Interviewer: The surface this antibody Fv covers is a stretch of helices and neighbouring strands on an ArsR family transcriptional regulator from Desulfovibrionaceae.

The target is: MHLMEQLAERLKGLSDPTRLRLLALLDCGELCICDLMEALSLPQSKVSRHMSFLKKSGWVTSHRKGKWVYYTLADPDDQLQVAILTTLREYLPNLAVGAEDHERLKQYLKIKNADSCG

The starting design is: VH: EVQLVESGGALVQPGRSLRLSCAASGFTFEGAAMHWVRQAPGKGLEWVSGIEFPPSRVGYADSVKGRFTISRDNAKNSLYLQVNSLRAEDTALYYCVKEGPDDSDEDEDDYGMLYWGQGTLVTVSS VL: DIVMTQFPLSLPVTPGEPASISCRSSQSLLESDGVSLLDWYLQKPGQSPQLLIYLASNRASGVPDRFSGSGSGTDFTLKISRVEAEDVGVYYCMQDVGDYTFGQGTRLEIK

Predicted starting complex, target first:
Amino acid sequence: MHLMEQLAERLKGLSDPTRLRLLALLDCGELCICDLMEALSLPQSKVSRHMSFLKKSGWVTSHRKGKWVYYTLADPDDQLQVAILTTLREYLPNLAVGAEDHERLKQYLKIKNADSCG
Amino acid sequence: EVQLVESGGALVQPGRSLRLSCAASGFTFEGAAMHWVRQAPGKGLEWVSGIEFPPSRVGYADSVKGRFTISRDNAKNSLYLQVNSLRAEDTALYYCVKEGPDDSDEDEDDYGMLYWGQGTLVTVSS
Amino acid sequence: DIVMTQFPLSLPVTPGEPASISCRSSQSLLESDGVSLLDWYLQKPGQSPQLLIYLASNRASGVPDRFSGSGSGTDFTLKISRVEAEDVGVYYCMQDVGDYTFGQGTRLEIK
Repeated sequence: MHLMEQLAERLKGLSDPTRLRLLALLDCGELCICDLMEALSLPQSKVSRHMSFLKKSGWVTSHRKGKWVYYTLADPDDQLQVAILTTLREYLPNLAVGAEDHERLKQYLKIKNADSCG
Repeated sequence: EVQLVESGGALVQPGRSLRLSCAASGFTFEGAAMHWVRQAPGKGLEWVSGIEFPPSRVGYADSVKGRFTISRDNAKNSLYLQVNSLRAEDTALYYCVKEGPDDSDEDEDDYGMLYWGQGTLVTVSS
Repeated sequence: DIVMTQFPLSLPVTPGEPASISCRSSQSLLESDGVSLLDWYLQKPGQSPQLLIYLASNRASGVPDRFSGSGSGTDFTLKISRVEAEDVGVYYCMQDVGDYTFGQGTRLEIK
């Protein structure tokens, strides 16, 4: 894949309101699909589709902790990705939708069972 | 490796009830969205019901609402479908289905109804 | 309710020749990011269904590259560039916008 095509594919990962909201939530740390579902008030199939897209486009990574899979922002691998993530992390929390998502996540994490992502 | 094994299908008279079971292994069951899909003999596929992780959202096809109840027992890695007030048109092979990707498999990139059991046959006949 | 209509319902094909199966939905399957929530499944004789194509055009793992999906919104096509004997079975499209619904199925047979 040529560098211009690689960049285009990476940027397609960001061209959706739901995926931008997911990235903003992952700035808080590692989360599982169930955390993201609650924060966005979206069904599992929708969240899973968007997370797969973000993972394939290089913006998130996943890892198993015990029996659950958790997601985090990917470590940036070039200057452009660093700049984009830095800008998004500074800008997205100022949007009303992002603040609402974070509040729902915060309330969910307070009542979540300690044994699971769900 | 993901495995789904259905059981509980039988030959029954109209108006009776059955409980279908699906034993799951090879993934973190409580993190998976699960479905029941049925296929009448010689016919096509029909989605029946689905359940997401707890606190669970459930869904039902209009043809079974009020008569069928989906549930899961995460301690037993089991999915259930309680089928009440059975009718002749409920005669079908009932498949247990795992959707992906989900919290149970970090390496799964494919989206959709990924894993299907062999099915359990329900026959409703007088 | 979203109605999924497949055509043809029966498709006899000579081995080595291409095949094309159409699926039409009663409503747009398009999401805000331009992705259509349309999957294709194959049920081989005596087997459970298996995923072939997800999100209109993505091949599932292990699916040969002779299978391709295209289309957007309401009209979708599954193509097999060169049919092989193991491709025999019934092909179903399915939508994932609302309650899941399948097309009636297209039976592909070798003649």

How do they meet?

Designer: The VH loops lie across target Gln44, Ser48 and Trp68, while VL sits by target Asp16, Arg19 and Arg49. All structures and outcomes here are computed, not measured. Numbering is sequential along each chain; binder residues are marked VH or VL, and unmarked ones are the target's.

Interviewer: In the first step, is VH Pro101→Lys + VL Val97→Glu deleterious to binding?

Designer: No, it is predicted to be neutral, so the start remains the running best. In CDR-L3, VL Glu97 turns a glancing contact with Lys46 into a salt bridge. In CDR-H3, VH Lys101 gives up the proline's packing and backbone hydrogen bond with Ser48 and only grazes Ser52. Gain and loss may cancel.

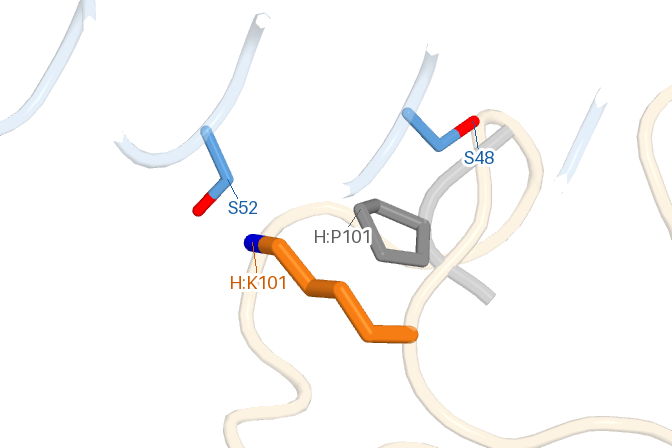
VH Pro101→Lys near Ser48 and Ser52, with the old side chain gray, the new one orange and target residues blue. Only one of the repeated predictions is pictured each time, with dashes for its possible hydrogen bonds; only those that persist from model to model count as bonds in the text.

Interviewer: Would VL Val35→Tyr outcompete the running best?

Designer: No, it is predicted to lose. The CDR-L1 valine just brushes Arg49. The tyrosine cannot be placed reliably, so contacts offer no explanation.

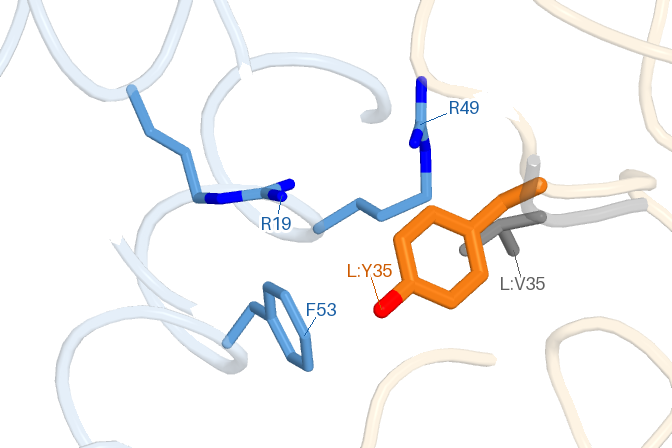
VL Val35→Tyr with target Arg19, Arg49 and Phe53.

Interviewer: My colleague thinks VH Asp110→Glu + VL Tyr54→Phe binds more poorly. Is that true?

Designer: No, it is predicted to bind more strongly and becomes the running best. Neither position, in CDR-H3 and the VL framework respectively, holds a lasting target contact before or after. Elsewhere, VH Asp109 gains a salt bridge to Lys56 and VH Glu52 settles against Met37, while backbone hydrogen bonds to Gln44 and Val69 go. The benefit may be indirect, and neither replacement can be credited alone.

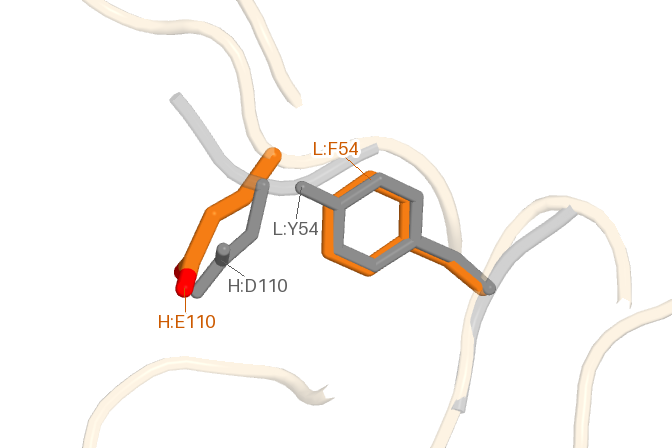
VH Asp110→Glu + VL Tyr54→Phe, with the old binder laid onto the new pose and no target residue close enough to draw.

Interviewer: Is binding gained or reduced with VH Asp103→Leu?

Designer: Gained, in the prediction, and the leucine is carried forward. The CDR-H3 aspartate hydrogen-bonds to the backbone of Ile33 and rests against Ile33 and Trp68. Leucine gives up that bond, keeps the packing and reaches Gln44 too. These largely nonpolar neighbours probably suit a hydrocarbon better than a charge that must shed water.

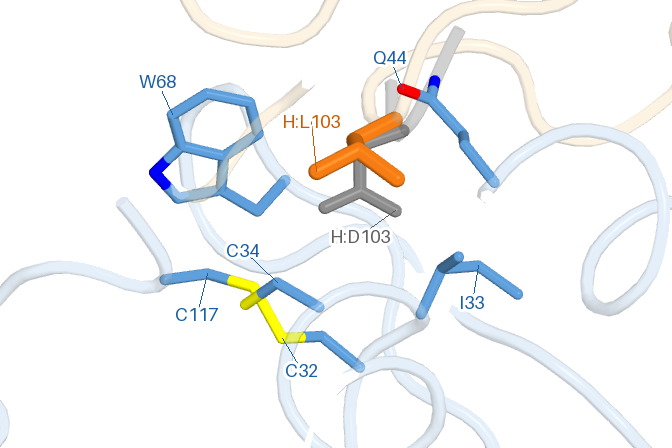
VH Asp103→Leu among target Ile33, Gln44 and Trp68.

Interviewer: Is VH Pro55→Ile + VH Ser104→Thr an improvement?

Designer: No, predicted binding is on par, and neither is kept. VH position 55, in CDR-H2, has no stable contact either way. VH Thr104 retains the serine's backbone hydrogen bond to Arg64 and adds packing against Lys67 and Trp68, but VH Thr28 leaves Trp68, perhaps offsetting that.

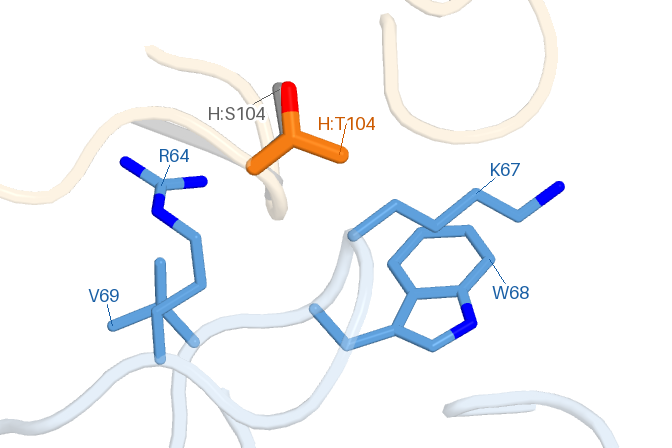
VH Ser104→Thr beside target Arg64, Lys67 and Trp68.

Interviewer: Is VH Pro55→Ile deleterious by itself?

Designer: No, it is modelled as neutral, and the running best stands. Neither side chain engages the target steadily in this setting.

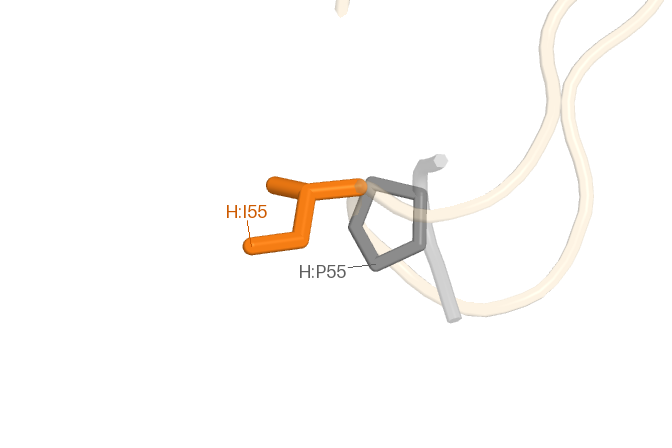
VH Pro55→Ile, with no target residue near enough to show.

Interviewer: Would VH Phe53→Tyr + VL Leu37→Asn + VL Leu55→Ile outcompete the running best?

Designer: Plausibly not; they are predicted to be evenly matched, so nothing changes. In CDR-H2, VH Tyr53 keeps the phenylalanine's contacts with Cys34 and Cys117, adds Trp68 and Ser116, and hydrogen-bonds to the Cys117 backbone. VL position 37 shifts its faint contact from Arg49 to Lys46, and VL position 55, in CDR-L2, loosens against Arg49. Extra contacts need not add up to a gain.

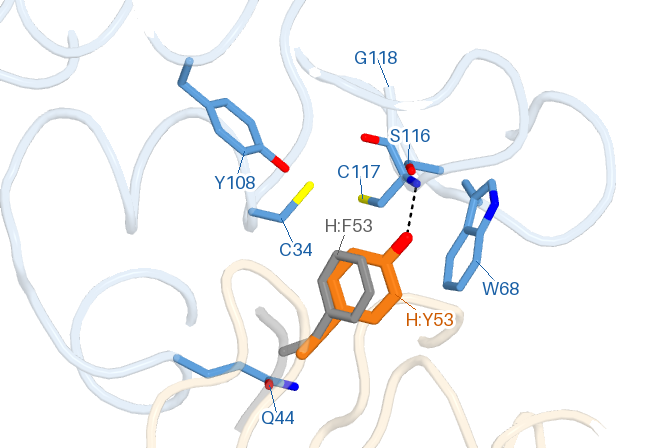
VH Phe53→Tyr with target Cys34, Trp68, Ser116 and Cys117.

Interviewer: My colleague expects weaker binding from VH Phe53→Gly + VH Pro55→Ile + VL Leu37→Asp. What is your opinion?

Designer: It is predicted to bind more strongly, and all three enter the running best. VH Gly53 gives up the ring's packing against Cys34 and Cys117 and only skims Met37 and Gln44. Its neighbour VH Pro54 now meets Cys34 and Tyr108, and VH Ile55 reaches Glu38. In CDR-L1, VL Asp37 forms a salt bridge with Lys46, where leucine merely grazed Arg49. Removing the ring may let CDR-H2 settle differently, and an acid suits lysine, but this step does not separate their contributions.

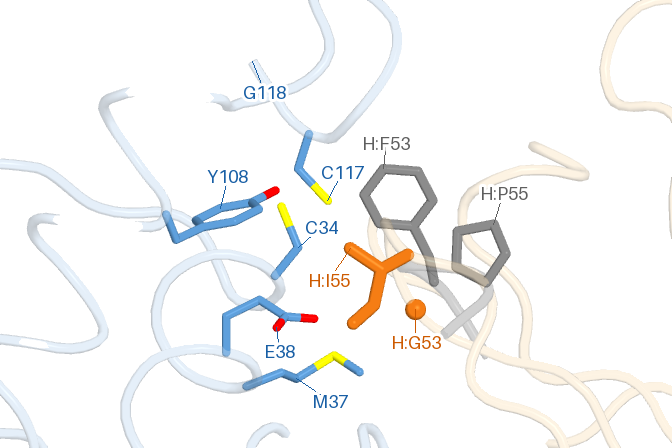
VH Phe53→Gly + VH Pro55→Ile near target Cys34, Met37, Glu38 and Tyr108.

Interviewer: Is binding gained or reduced with VH Pro54→Phe + VH Leu103→Arg + VH Asp105→Asn?

Designer: Sharply reduced, by prediction, so they are dropped. VH Phe54 trades Cys34, Glu38 and Tyr108 for Ser116. VH Arg103 keeps the leucine's neighbours but brings a charge beside Ile33 and Trp68. VH position 105 only moves its slight contact from Val69 and Tyr71 to Arg64. Either the lost proline packing or the new charge could be costly.

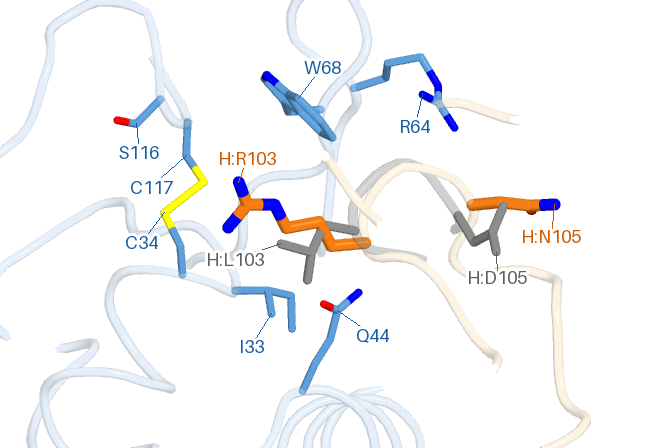
VH Leu103→Arg + VH Asp105→Asn with target Ile33, Gln44, Arg64 and Trp68.

Interviewer: Does VH Glu99→Gly + VH Leu103→Asn + VH Glu106→Phe improve on the running best?

Designer: No, it is a large predicted setback. All three lie in CDR-H3. VH Gly99 loses a light touch on Ser45. VH Asn103 keeps Ile33 and hydrogen-bonds to the Val69 backbone, but lets go of Gln44, Trp68 and Cys117. VH Phe106 still lies against Val69, without the glutamate's salt bridge to Lys55 or hydrogen bond to Ser62. Lost packing and lost charge pairing may both matter.

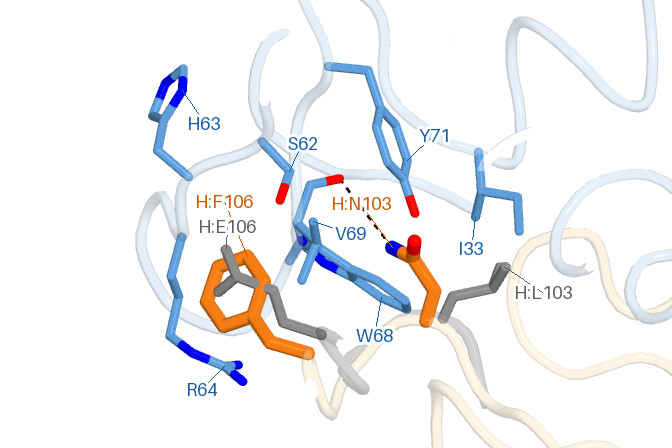
VH Leu103→Asn + VH Glu106→Phe with target Ile33, Ser62, Trp68 and Val69.

Interviewer: Is VH Glu99→Asp + VH Pro101→Val deleterious?

Designer: Yes, severely so in the prediction. The shorter VH Asp99 no longer brushes Ser45. VH Val101 lies against Gln44 and Ser45 but lacks the backbone hydrogen bond that the proline now makes to Gln44. The bridge from VH Asp109 to Lys56 also goes. CDR-H3 may change shape, though lysine at VH position 101 was tolerated in an earlier pair, so proline is not shown to be essential.

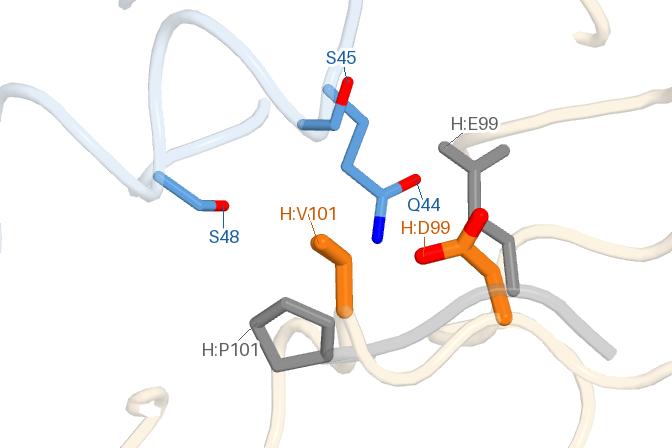
VH Glu99→Asp + VH Pro101→Val near target Gln44, Ser45 and Ser48.

Interviewer: Would VH Pro54→Arg + VL Ser32→Thr outcompete the running best?

Designer: No, it is expected to lose. VH Arg54 keeps Cys34 and reaches Trp68, Ser116 and the Asp115 backbone, but abandons the proline's contacts with Glu38 and Tyr108. In CDR-L1, VL Thr32 hydrogen-bonds to Asp16 just as serine does.

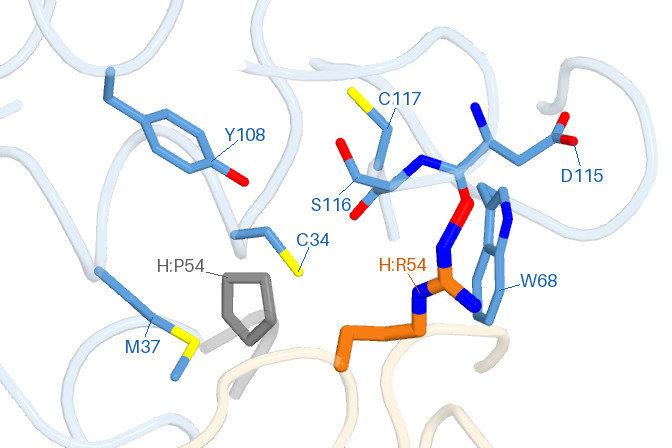
VH Pro54→Arg among target Cys34, Trp68, Tyr108, Asp115 and Ser116.

Interviewer: Does VL Ser32→Thr alone bind more poorly, as my colleague suspects?

Designer: No, computed binding is comparable, and serine stays. Both side chains carry a hydroxyl, and the bond to Asp16 persists. That points to VH Arg54 as the likely cause of the previous loss.

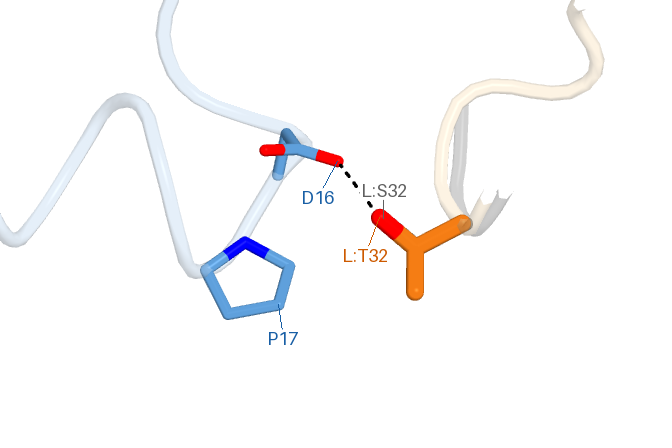
VL Ser32→Thr beside target Asp16 and Pro17.

Interviewer: Is binding gained or reduced with VH Tyr111→Glu + VL Val35→Ile?

Designer: Reduced, as modelled. The CDR-H3 tyrosine lies against Ser48 and Arg49 and hydrogen-bonds to their backbones. Glutamate keeps only Arg49, now with a salt bridge, while VL Ile35 holds Arg49 more loosely than valine. VL Asp33 also loses its bridges to Arg19 and Arg49, although VL Asp37 gains one to Arg49. Another acid may simply compete for an arginine that is already paired.

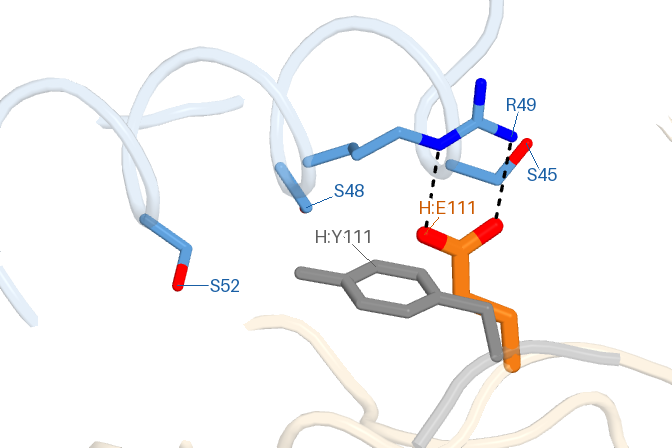
VH Tyr111→Glu with target Ser45, Ser48, Arg49 and Ser52.

Interviewer: Is VL Asp33→Trp an improvement?

Designer: No, predicted binding falls. This CDR-L1 aspartate sits near the like charge of Asp16 but forms salt bridges with Arg19 and Arg49. Tryptophan instead lies against those arginines, His50 and target Phe53. The charge pairing seems worth more than the added packing and relief from repulsion.

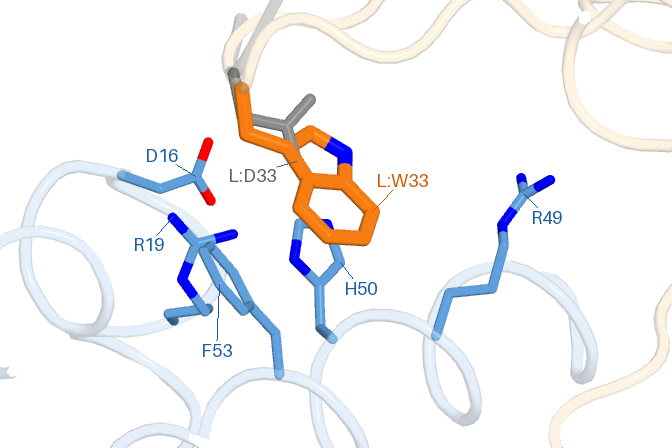
VL Asp33→Trp among target Asp16, Arg19, Arg49, His50 and Phe53.

Interviewer: Is VH Pro54→Arg + VH Met113→Phe + VL Val35→Ile deleterious?

Designer: Yes, it is predicted to be. VH Arg54 touches Cys34 and Cys117 but again leaves Glu38 and Tyr108. VH position 113, in CDR-H3, has no settled contact either way, and VL Ile35 keeps the valine's packing against Arg49. VH Glu106 also loses its bridge to Lys55. The arginine is a reasonable suspect, though not isolated here.

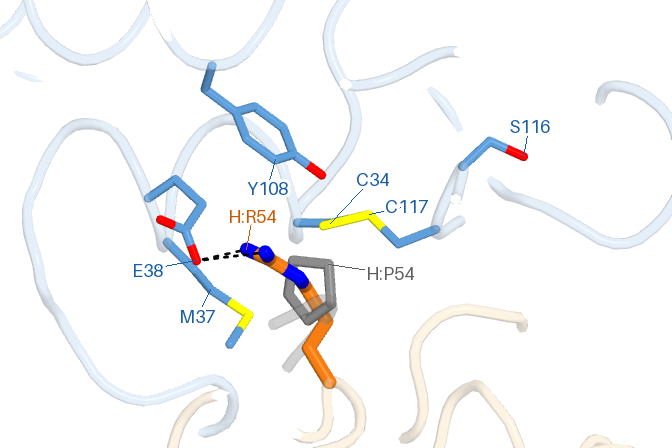
VH Pro54→Arg with target Cys34, Glu38, Tyr108 and Cys117.

Interviewer: Which design comes out best overall?

Designer: The one carrying VH Phe53→Gly + VH Pro55→Ile + VH Asp103→Leu + VH Asp110→Glu + VL Leu37→Asp + VL Tyr54→Phe. It is predicted to bind far better than the start, with a confidently modelled interface.

Its sequence is: VH: EVQLVESGGALVQPGRSLRLSCAASGFTFEGAAMHWVRQAPGKGLEWVSGIEGPISRVGYADSVKGRFTISRDNAKNSLYLQVNSLRAEDTALYYCVKEGPDLSDEDEDEYGMLYWGQGTLVTVSS VL: DIVMTQFPLSLPVTPGEPASISCRSSQSLLESDGVSDLDWYLQKPGQSPQLLIFLASNRASGVPDRFSGSGSGTDFTLKISRVEAEDVGVYYCMQDVGDYTFGQGTRLEIK

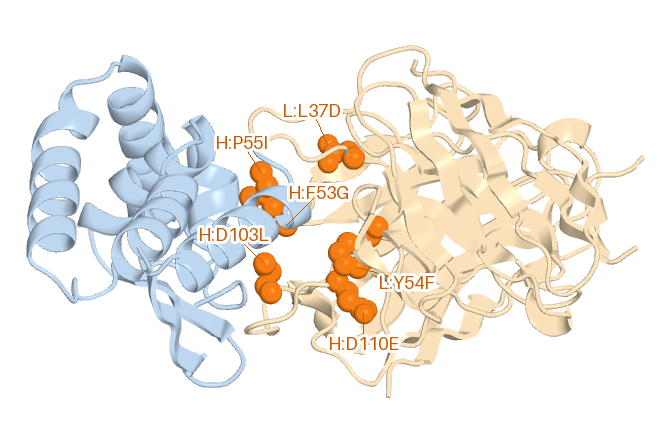
The whole final complex, with the target pale blue, the binder pale orange and side chains that differ from the start as orange spheres.

Interviewer: What does this target want from a binder?

Designer: The predictions favor a nonpolar side chain at VH position 103, against Ile33 and Trp68; leucine there is the only gain traced to a single replacement. They favor acids facing the target's basic residues: VL Asp33 at Arg19 and Arg49 and, on evidence from combined replacements, VL Asp37 at Lys46, VH Glu106 at Lys55 and VH Asp109 at Lys56. In CDR-H2 they favor VH Pro54 against Cys34, Glu38 and Tyr108, flanked by glycine and isoleucine. VH Tyr111 appears to suit Ser48 and Arg49, and serine or threonine serves at VL position 32.

They disfavor arginine at VH position 54 and large aromatics at VL positions 33 and 35. With less certainty, since other replacements came along, they also argue against phenylalanine at VH position 54, an acid at VH position 111, changing VH Glu99, and returning a polar or charged side chain to VH position 103.